Interviewer: The target is the small subunit of molybdopterin converting factor from Chloracidobacterium.

Target sequence: MAVTIELSSVYLPLTDNQRAVTVEATTVGEALRKLTEKYTKLSKEIYNGRGLRQPSVSIYVNSRDINTLDDINTRLENGDVVTVVPSVGWKRPYGTI

Starting nanobody, numbered sequentially along the chain: ELQLVESGGGLVQAGGSLTVSCAASGDVSNIYVMGWSRQAPGKERELVAEIFRTGIIFYADTVKGRFTISRDNAKNTLYLQMNSLKPEDTAMYYCAAAERRRSGTFTVHWGQGTQVTVSG

Computed backbone of the complex, before any changes:
């Protein structure tokens, strides 16, 4: 499954100014793992020290928040867009950089 | 090619409102996100707000609740409605659009900016 991960501009310093990445993945969790393997600095923004997804990051498949789906186990289809943004109302460290 | 032209900047008193616009022309079919950034004198450019083609919106904490980003797809125009303006909002406001190219690479296009000055 070829999927596109689109990133908020706030993450550009952590991704060498790449706004989007195409990965082969069948679940959201697999897509995020491949993203953070490519951009290791982004890992701390997405995961805590126990490997759980940070509440400060919101993730969508197309236009739907994965909290309304199967979270990281949400299945992906070819051509799906995964969007990674800071959570609404959450205090983000990049807003202060 | 793709061009972004901002307009609507000006001088506004603190507490006032202002809308800035960004007209996109050229081939807009591959733009997946548009947004506003601002730069005050002596400071680095900072993201203000962005809206993805999927409709997902992000606001910087400094403007949340005061600013509203929207897009008119028929006119290919991006808007930023700014309410409850503060002197700290004084900056050059830049429109940006991120384009996915056929080569598989991504390009960011910037406008030339529109000045917003908040007095008082």
């Amino acid at each position: 499954m070829a999927v596109t991960i689109e990133l908020s501009s706030v993450y550009l310093p952590l991704t060498d100014n790449q706004r989007a990445v195409t990965v082969e993945a069948t679940t959201v969790g697999e897509a995020l793992r491949k993203l953070t393997e490519k951009y290791t600095k982004l890992s701390k923004e997405i995961y805590n020290g126990r490997g759980l997804r940070q509440p400060s990051v919101s993730i969508y498949v197309n236009s739907r928040d994965i909290n309304t789906l199967d979270d990281i186990n949400t299945r992906l289809e070819n051509g799906d867009v995964v969007t990674v943004v800071p959570s609404v109302g959450w205090k983000r460290p990049y807003g202060t950089i | 090619e793709l061009q972004l032209v901002e307009s609507g900047g000006g001088l506004v008193q603190a507490g006032g409102s202002l809308t800035v616009s960004c007209a996109a022309s050229g081939d807009v079919s591959n733009i997946y996100v548009m947004g506003w950034s601002r730069q005050a004198p002596g400071k680095e450019r900072e993201l203000v707000a962005e809206i993805f083609r999927t409709g997902i919106i992000f606001y910087a904490d400094t403007v949340k609740g005061r600013f509203t980003i929207s897009r008119d797809n028929a006119k290919n125009t991006l808007y930023l409605q700014m309410n409850s303006l503060k002197p700290e909002d004084t900056a050059m406001y830049y429109c940006a659009a991120a384009e996915r190219r056929r080569s598989g690479t991504f390009t960011v296009h910037w406008g030339q900016g529109t000045q917003v000055t908040v007095s008082g």

Designer: All structures and outcomes here are computed predictions about the binding interface, not measurements.

Interviewer: Does the I56V+F58W+A98I variant lose predicted affinity for the target?

Designer: No, it gains predicted affinity and becomes the running best. In the binder's CDR2 loop, Val56 still meets target Tyr60 and Thr83, while the larger ring of Trp58 adds target Val85 to Val10 and Pro86. In CDR3, Ile98 lies against target Arg19 as alanine did, and Phe106 takes over from Val108 in packing there. More hydrophobic coverage may explain the gain, though no single replacement can be credited.

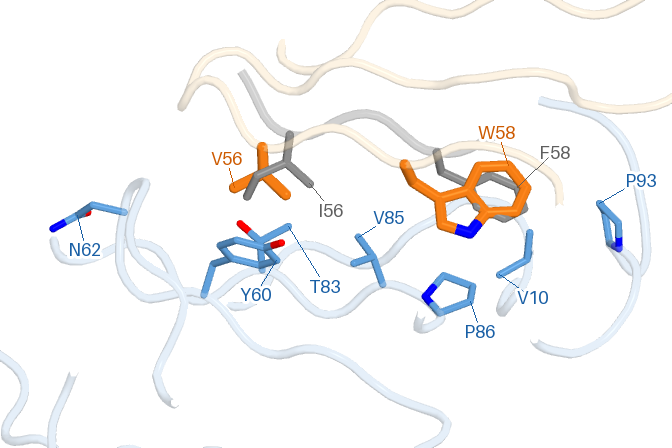
I56V+F58W near target Val10, Tyr60, Thr83 and Val85, with old side chains gray, new ones orange and target residues blue. These views use one predicted model apiece and draw its polar contacts as dashes; a bond that most other predictions lack is treated as absent in the text.

Interviewer: Is F52P+W58M predicted to be the better binder here?

Designer: No, predicted far worse, with no reliable placement on the target. Binder Phe52, in CDR2, had covered target Glu6, Leu7, Thr83 and Val85. Proline has little reach and constrains the backbone, while methionine gives up the broad ring of binder Trp58. Either could undermine the packing.

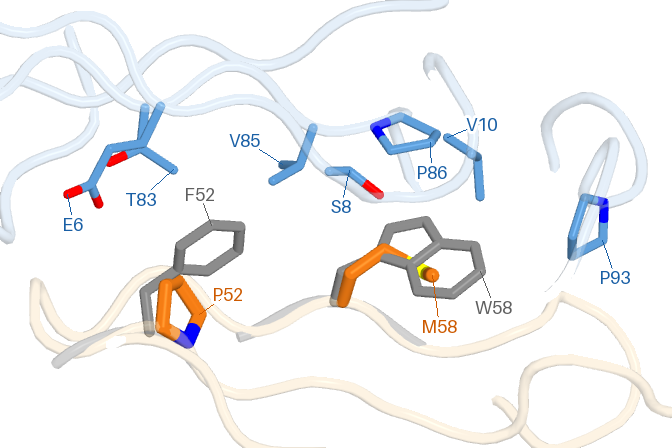
F52P+W58M laid onto the earlier pose, near target Glu6, Val10, Thr83 and Val85.

Interviewer: Does Y32L+G35L+F52R cost us anything in predicted binding?

Designer: Yes, predicted binding falls steeply, and no convincing complex emerges. In CDR1, binder Tyr32 had rested on target Glu6, while Gly35 had no steady contact. Arginine at 52 might seem suited to that glutamate, but it also brings charge toward target Leu7 and Val85. Leucine at 35 could crowd the binder itself.

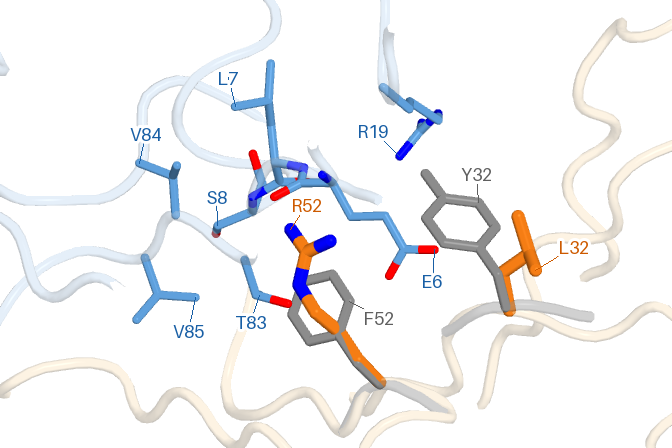
Y32L+F52R laid onto the earlier pose, near target Glu6, Leu7 and Val85.

Interviewer: Explain whether V56E+R100F+F106W gains or loses predicted affinity compared with the running best.

Designer: It loses a great deal of predicted affinity, and its position is uncertain. Binder Val56 had fitted against target Tyr60 and Thr83, where burying a carboxylate could be costly. In CDR3, Arg100 only grazed target Thr4 and Ala20, while Phe106 lay on Arg19 and Ala20. New rings there may contribute too.

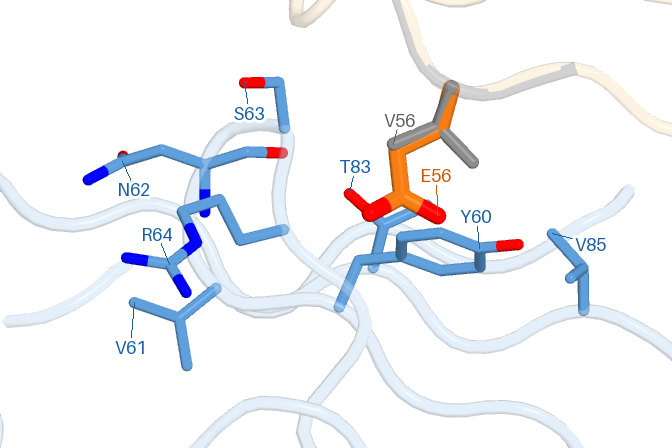
V56E laid onto the earlier pose, near target Tyr60, Thr83 and Val85.

Interviewer: Tag the prediction for F52Y+F106Q: better, worse or tie.

Designer: Worse, by a wide margin, with no dependable docking. Tyrosine keeps the ring at binder position 52 but adds a hydroxyl that may lack room or a partner. Glutamine removes the ring that met target Arg19 and Ala20. Their effects cannot be separated.

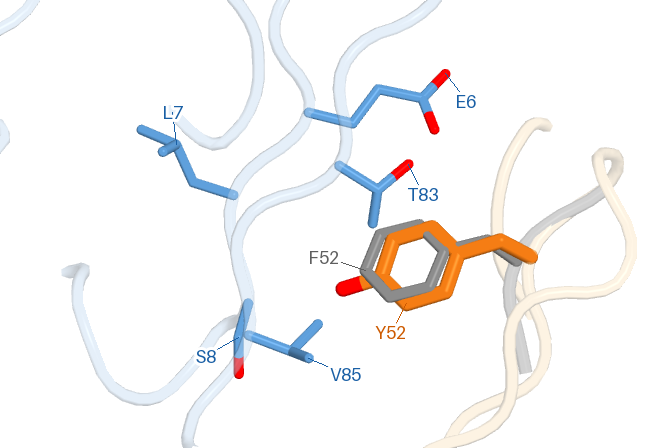
F52Y near target Glu6, Leu7, Thr83 and Val85.

Interviewer: Does W58F+I98E+R100I lose predicted affinity?

Designer: Yes, much predicted affinity is lost, and the arrangement is unresolved. Binder Phe58 formed an interface in the starting design, so suspicion leans toward the CDR3 replacements. Glutamate at 98 could in principle pair with target Arg19, but it sacrifices isoleucine's nonpolar contact, and a salt bridge needs suitable geometry.

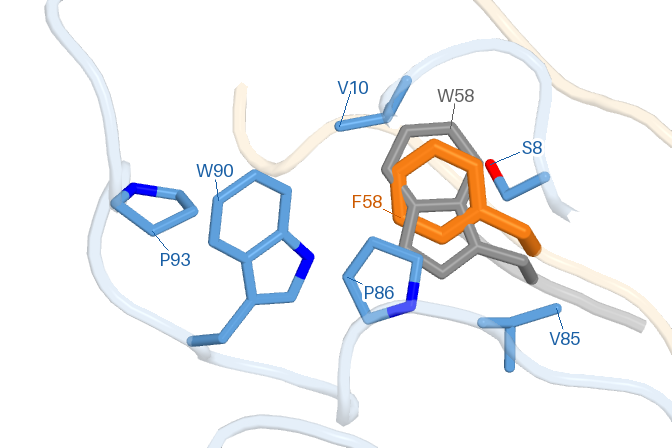
W58F near target Val10, Val85 and Pro86.

Interviewer: Is R100K+V108Q predicted to be the better binder?

Designer: No, predicted worse. Binder Lys100 brushes target Thr4 but no longer Ala20, and Gln108 skims target Arg19 as valine did. Binder Phe106 loses its packing against Arg19. Meanwhile, binder Glu50 gains a salt bridge to that arginine, and Thr54 a hydrogen bond to the backbone of target Asn62. These mixed changes do not clearly explain the decline.

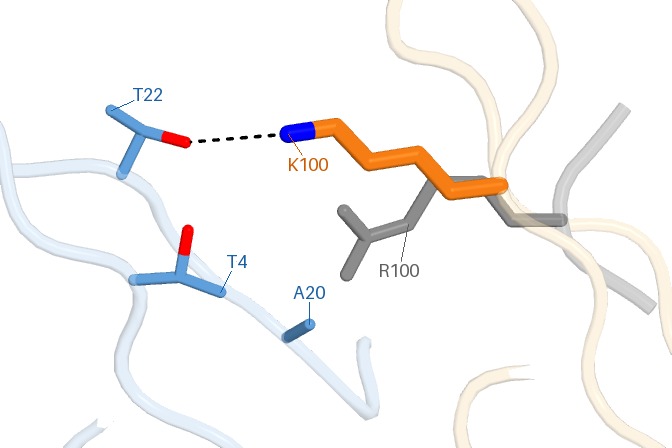
R100K near target Thr4, Ala20 and Thr22.

Interviewer: Does F52L+R100S+V108I cost us any predicted binding?

Designer: Yes, the predicted loss is large, and the binder finds no clear position. Its Arg100 and Val108 made only glancing contacts, making Phe52 the likelier source. Leucine stays hydrophobic but may not reproduce a flat ring's fit across target Glu6, Leu7, Thr83 and Val85.

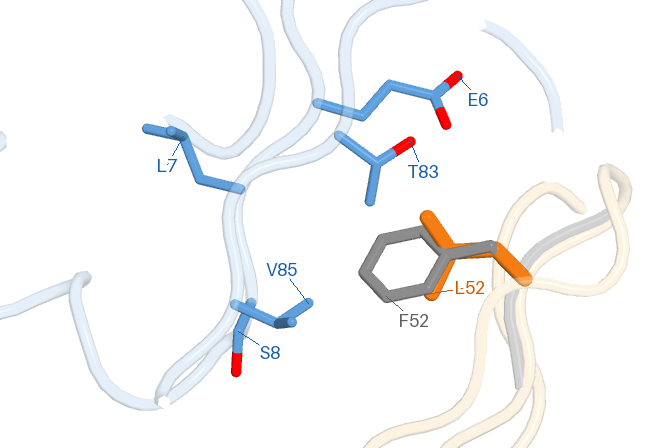
F52L laid onto the earlier pose, near target Glu6, Leu7, Thr83 and Val85.

Interviewer: Explain whether E50L+A96D+F106Q gains or loses predicted affinity.

Designer: It loses predicted affinity heavily, leaving no trustworthy complex. Binder Glu50, in CDR2, had hydrogen-bonded to target Ser8 and Ser9, including the Ser9 backbone, which leucine's side chain cannot do. The design also gives up its Phe106 ring and puts charge at 96, a CDR3 position without steady target contact.

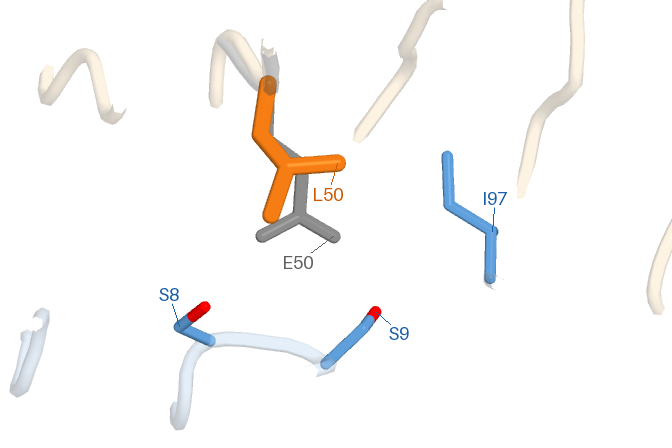
E50L laid onto the earlier pose, near target Ser8 and Ser9.

Interviewer: Tag the prediction for T54S+W58Y: better, worse or tie.

Designer: Worse. In CDR2, binder Thr54 had nestled against target Asn62 and Val81, whereas serine only brushes Asn62, Ser63 and Thr83. Binder Tyr58 keeps target Val10 and Pro86 but loses Val85. Both side chains shrink without bringing firm new contacts, which plausibly accounts for the result.

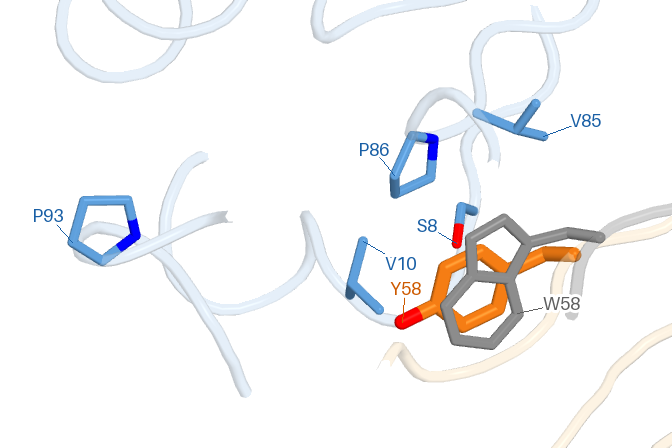
W58Y near target Val10, Val85 and Pro86.

Interviewer: Does Y32H+F52W+F106E lose predicted affinity?

Designer: Yes, predicted affinity drops sharply, and the new contacts cannot be read reliably. Tryptophan may be too bulky for the site binder Phe52 occupied. However, histidine also changes the ring against target Glu6, and glutamate replaces the ring against target Arg19, so the cause stays open.

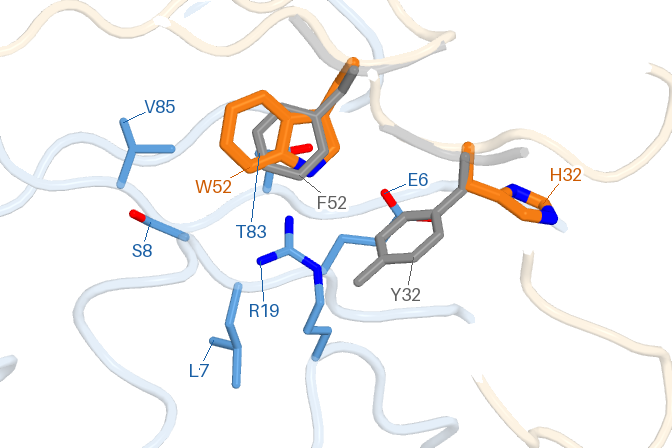
Y32H+F52W near target Glu6, Leu7, Arg19 and Val85.

Interviewer: Is Y32F+V56T predicted to be the better binder?

Designer: No, predicted far worse, without a settled binding mode. The binder loses a hydroxyl at 32, beside target Glu6, and swaps a methyl for a hydroxyl at 56, beside target Tyr60 and Thr83. Polarity at 56 may be unwelcome, but the old contacts hardly explain so large an effect.

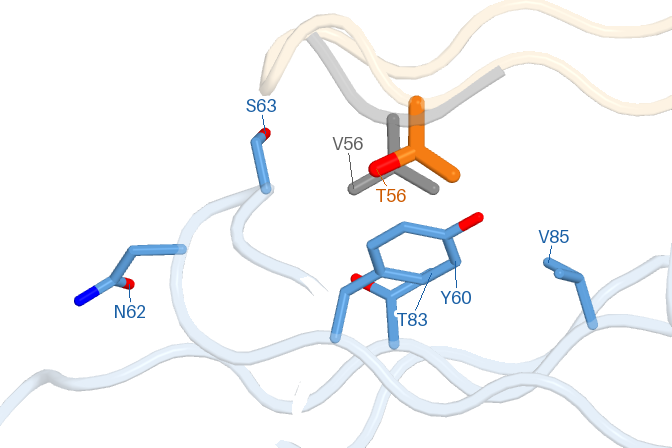
V56T near target Tyr60, Thr83 and Val85.

Interviewer: Does R53L+A96S+F106Y cost us anything in predicted binding?

Designer: Yes, predicted binding is much weaker, and placement is doubtful. Binder Arg53, in CDR2, had only skimmed target Glu6, though leucine may remove a useful charge attraction. The other replacements add hydroxyls at 96 and on the ring facing target Arg19 and Ala20. The contacts identify no clear cause.

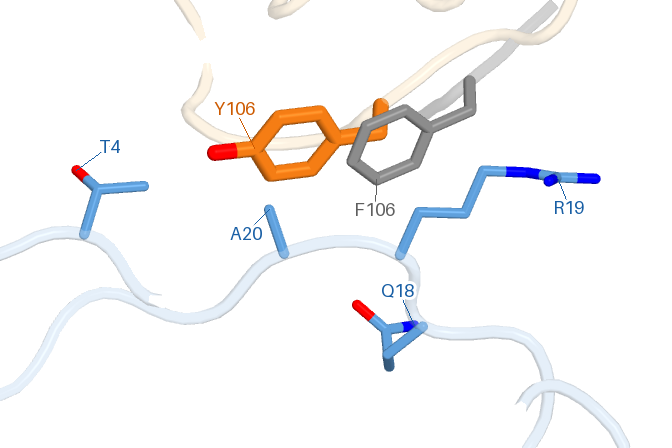
F106Y near target Gln18, Arg19 and Ala20.

Interviewer: Explain whether G35R+F52W gains or loses predicted affinity against the running best.

Designer: It loses predicted affinity severely, with no credible docking. Both replacements add bulk to the binder: arginine where glycine had no side chain, and tryptophan where phenylalanine fitted against target Leu7 and Val85. Crowding is a reasonable inference.

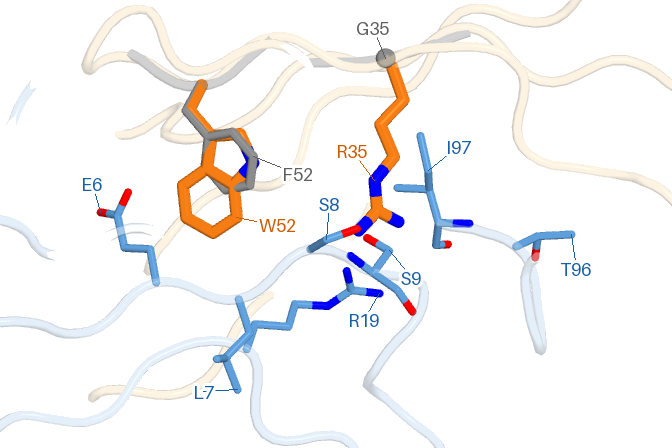
G35R+F52W laid onto the earlier pose, near target Glu6, Leu7, Ser8 and Arg19.

Interviewer: Tag the prediction for E50D+F52M+I98V: better, worse or tie.

Designer: Far worse, and the complex is poorly defined. Aspartate keeps the charge at binder position 50 but may fall short of target Ser8 and Ser9. Methionine removes the ring at 52, and valine offers target Arg19 less surface. Preserving chemical class need not preserve reach or shape.

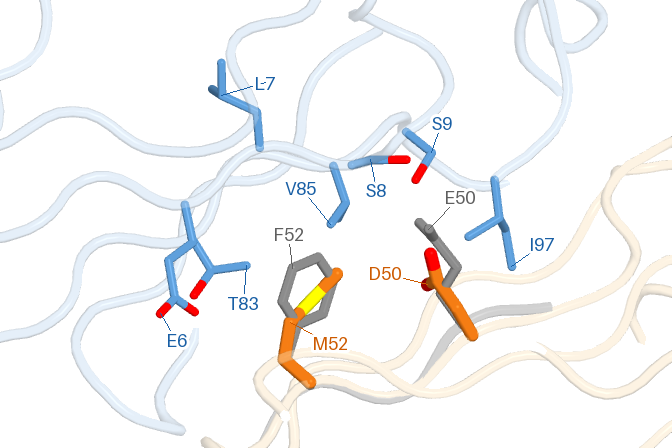
E50D+F52M laid onto the earlier pose, near target Leu7, Ser8, Ser9 and Val85.

Interviewer: Does W58G+F106E lose predicted affinity?

Designer: No, it gains predicted affinity and becomes the running best. Binder Gly58 gives up target Val10, Val85 and Pro86 and only grazes Trp90. However, binder framework residue Leu47 now packs against that tryptophan and hydrogen-bonds to it through its own backbone, suggesting that removing the side chain at 58 makes room.

Binder Glu106 loses packing with target Ala20 but keeps Arg19 and adds a salt bridge to it. Binder Glu50 also gains packing with target Ser8, while binder Lys64 loses target Gly89. Either replacement, or both, could drive the gain.

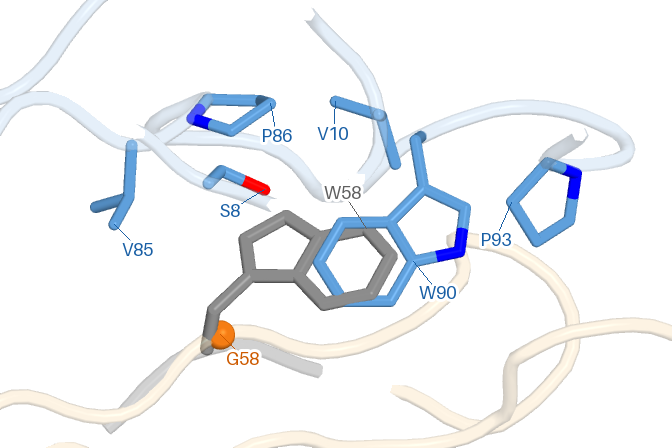
W58G near target Val10, Val85, Pro86 and Trp90.

Interviewer: Is Y32F+T54K predicted to be the better binder here?

Designer: Yes, predicted better, and both replacements are kept. Binder Phe32 retains the contacts tyrosine now had with target Glu6 and Arg19, and adds Ala20. Lys54 meets target Asn62 and Val81 as threonine did, perhaps through its hydrocarbon stem. Elsewhere, binder Phe52 gains target Ser8, Glu106 gains target Gln18, and Arg100 hydrogen-bonds to target Thr22, while Lys64 loses target Val88.

Y32F fared badly alongside V56T, so this casts suspicion on threonine at 56, although the surrounding design has changed too.

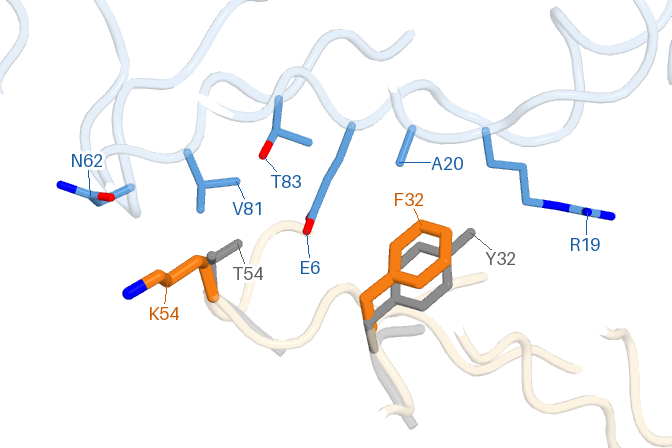
Y32F+T54K near target Glu6, Arg19, Ala20, Asn62 and Val81.

Interviewer: Which design is best overall?

Designer: That one, carrying Y32F+T54K+I56V+F58G+A98I+F106E relative to the start. It is predicted to bind far better than the starting nanobody, with a confidently modelled interface.

Final sequence: ELQLVESGGGLVQAGGSLTVSCAASGDVSNIFVMGWSRQAPGKERELVAEIFRKGVIGYADTVKGRFTISRDNAKNTLYLQMNSLKPEDTAMYYCAAIERRRSGTETVHWGQGTQVTVSG

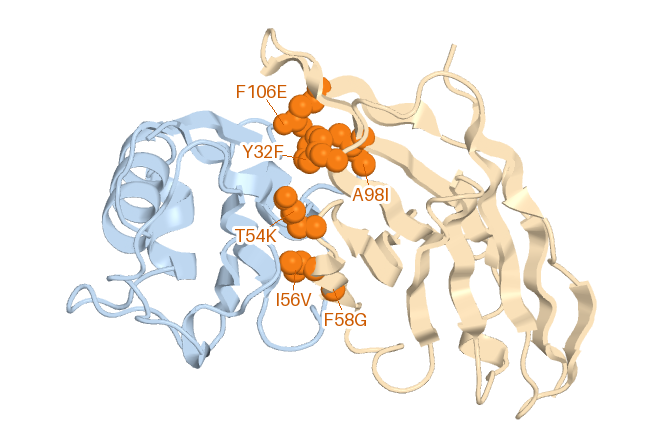
The whole final complex, with the target pale blue, the binder pale orange and side chains that differ from the start as orange spheres.

Interviewer: What does this target want from a binder?

Designer: The predictions favor a CDR2 with Phe52 across target Glu6, Leu7, Thr83 and Val85, Glu50 hydrogen-bonding to target Ser8 and Ser9, and nonpolar Val56 against target Tyr60. Binder Lys54 supplies enough reach for target Asn62 and Val81. Around target Arg19, they favor packing from binder Phe32 and Ile98 together with an acidic Glu106.

They also favor Gly58 in that combination, apparently leaving room for target Trp90. In the final model, that tryptophan meets binder Leu47 and Ala60 and makes backbone hydrogen bonds with binder Tyr59 and Asp61, and Asp61 forms a salt bridge with target Lys91.

The predictions disfavor designs that replace binder Phe52 or Glu50, make position 56 polar, put an acid at 98 or add bulk at 35. Each of those replacements came with others, so these preferences are inferred from combinations.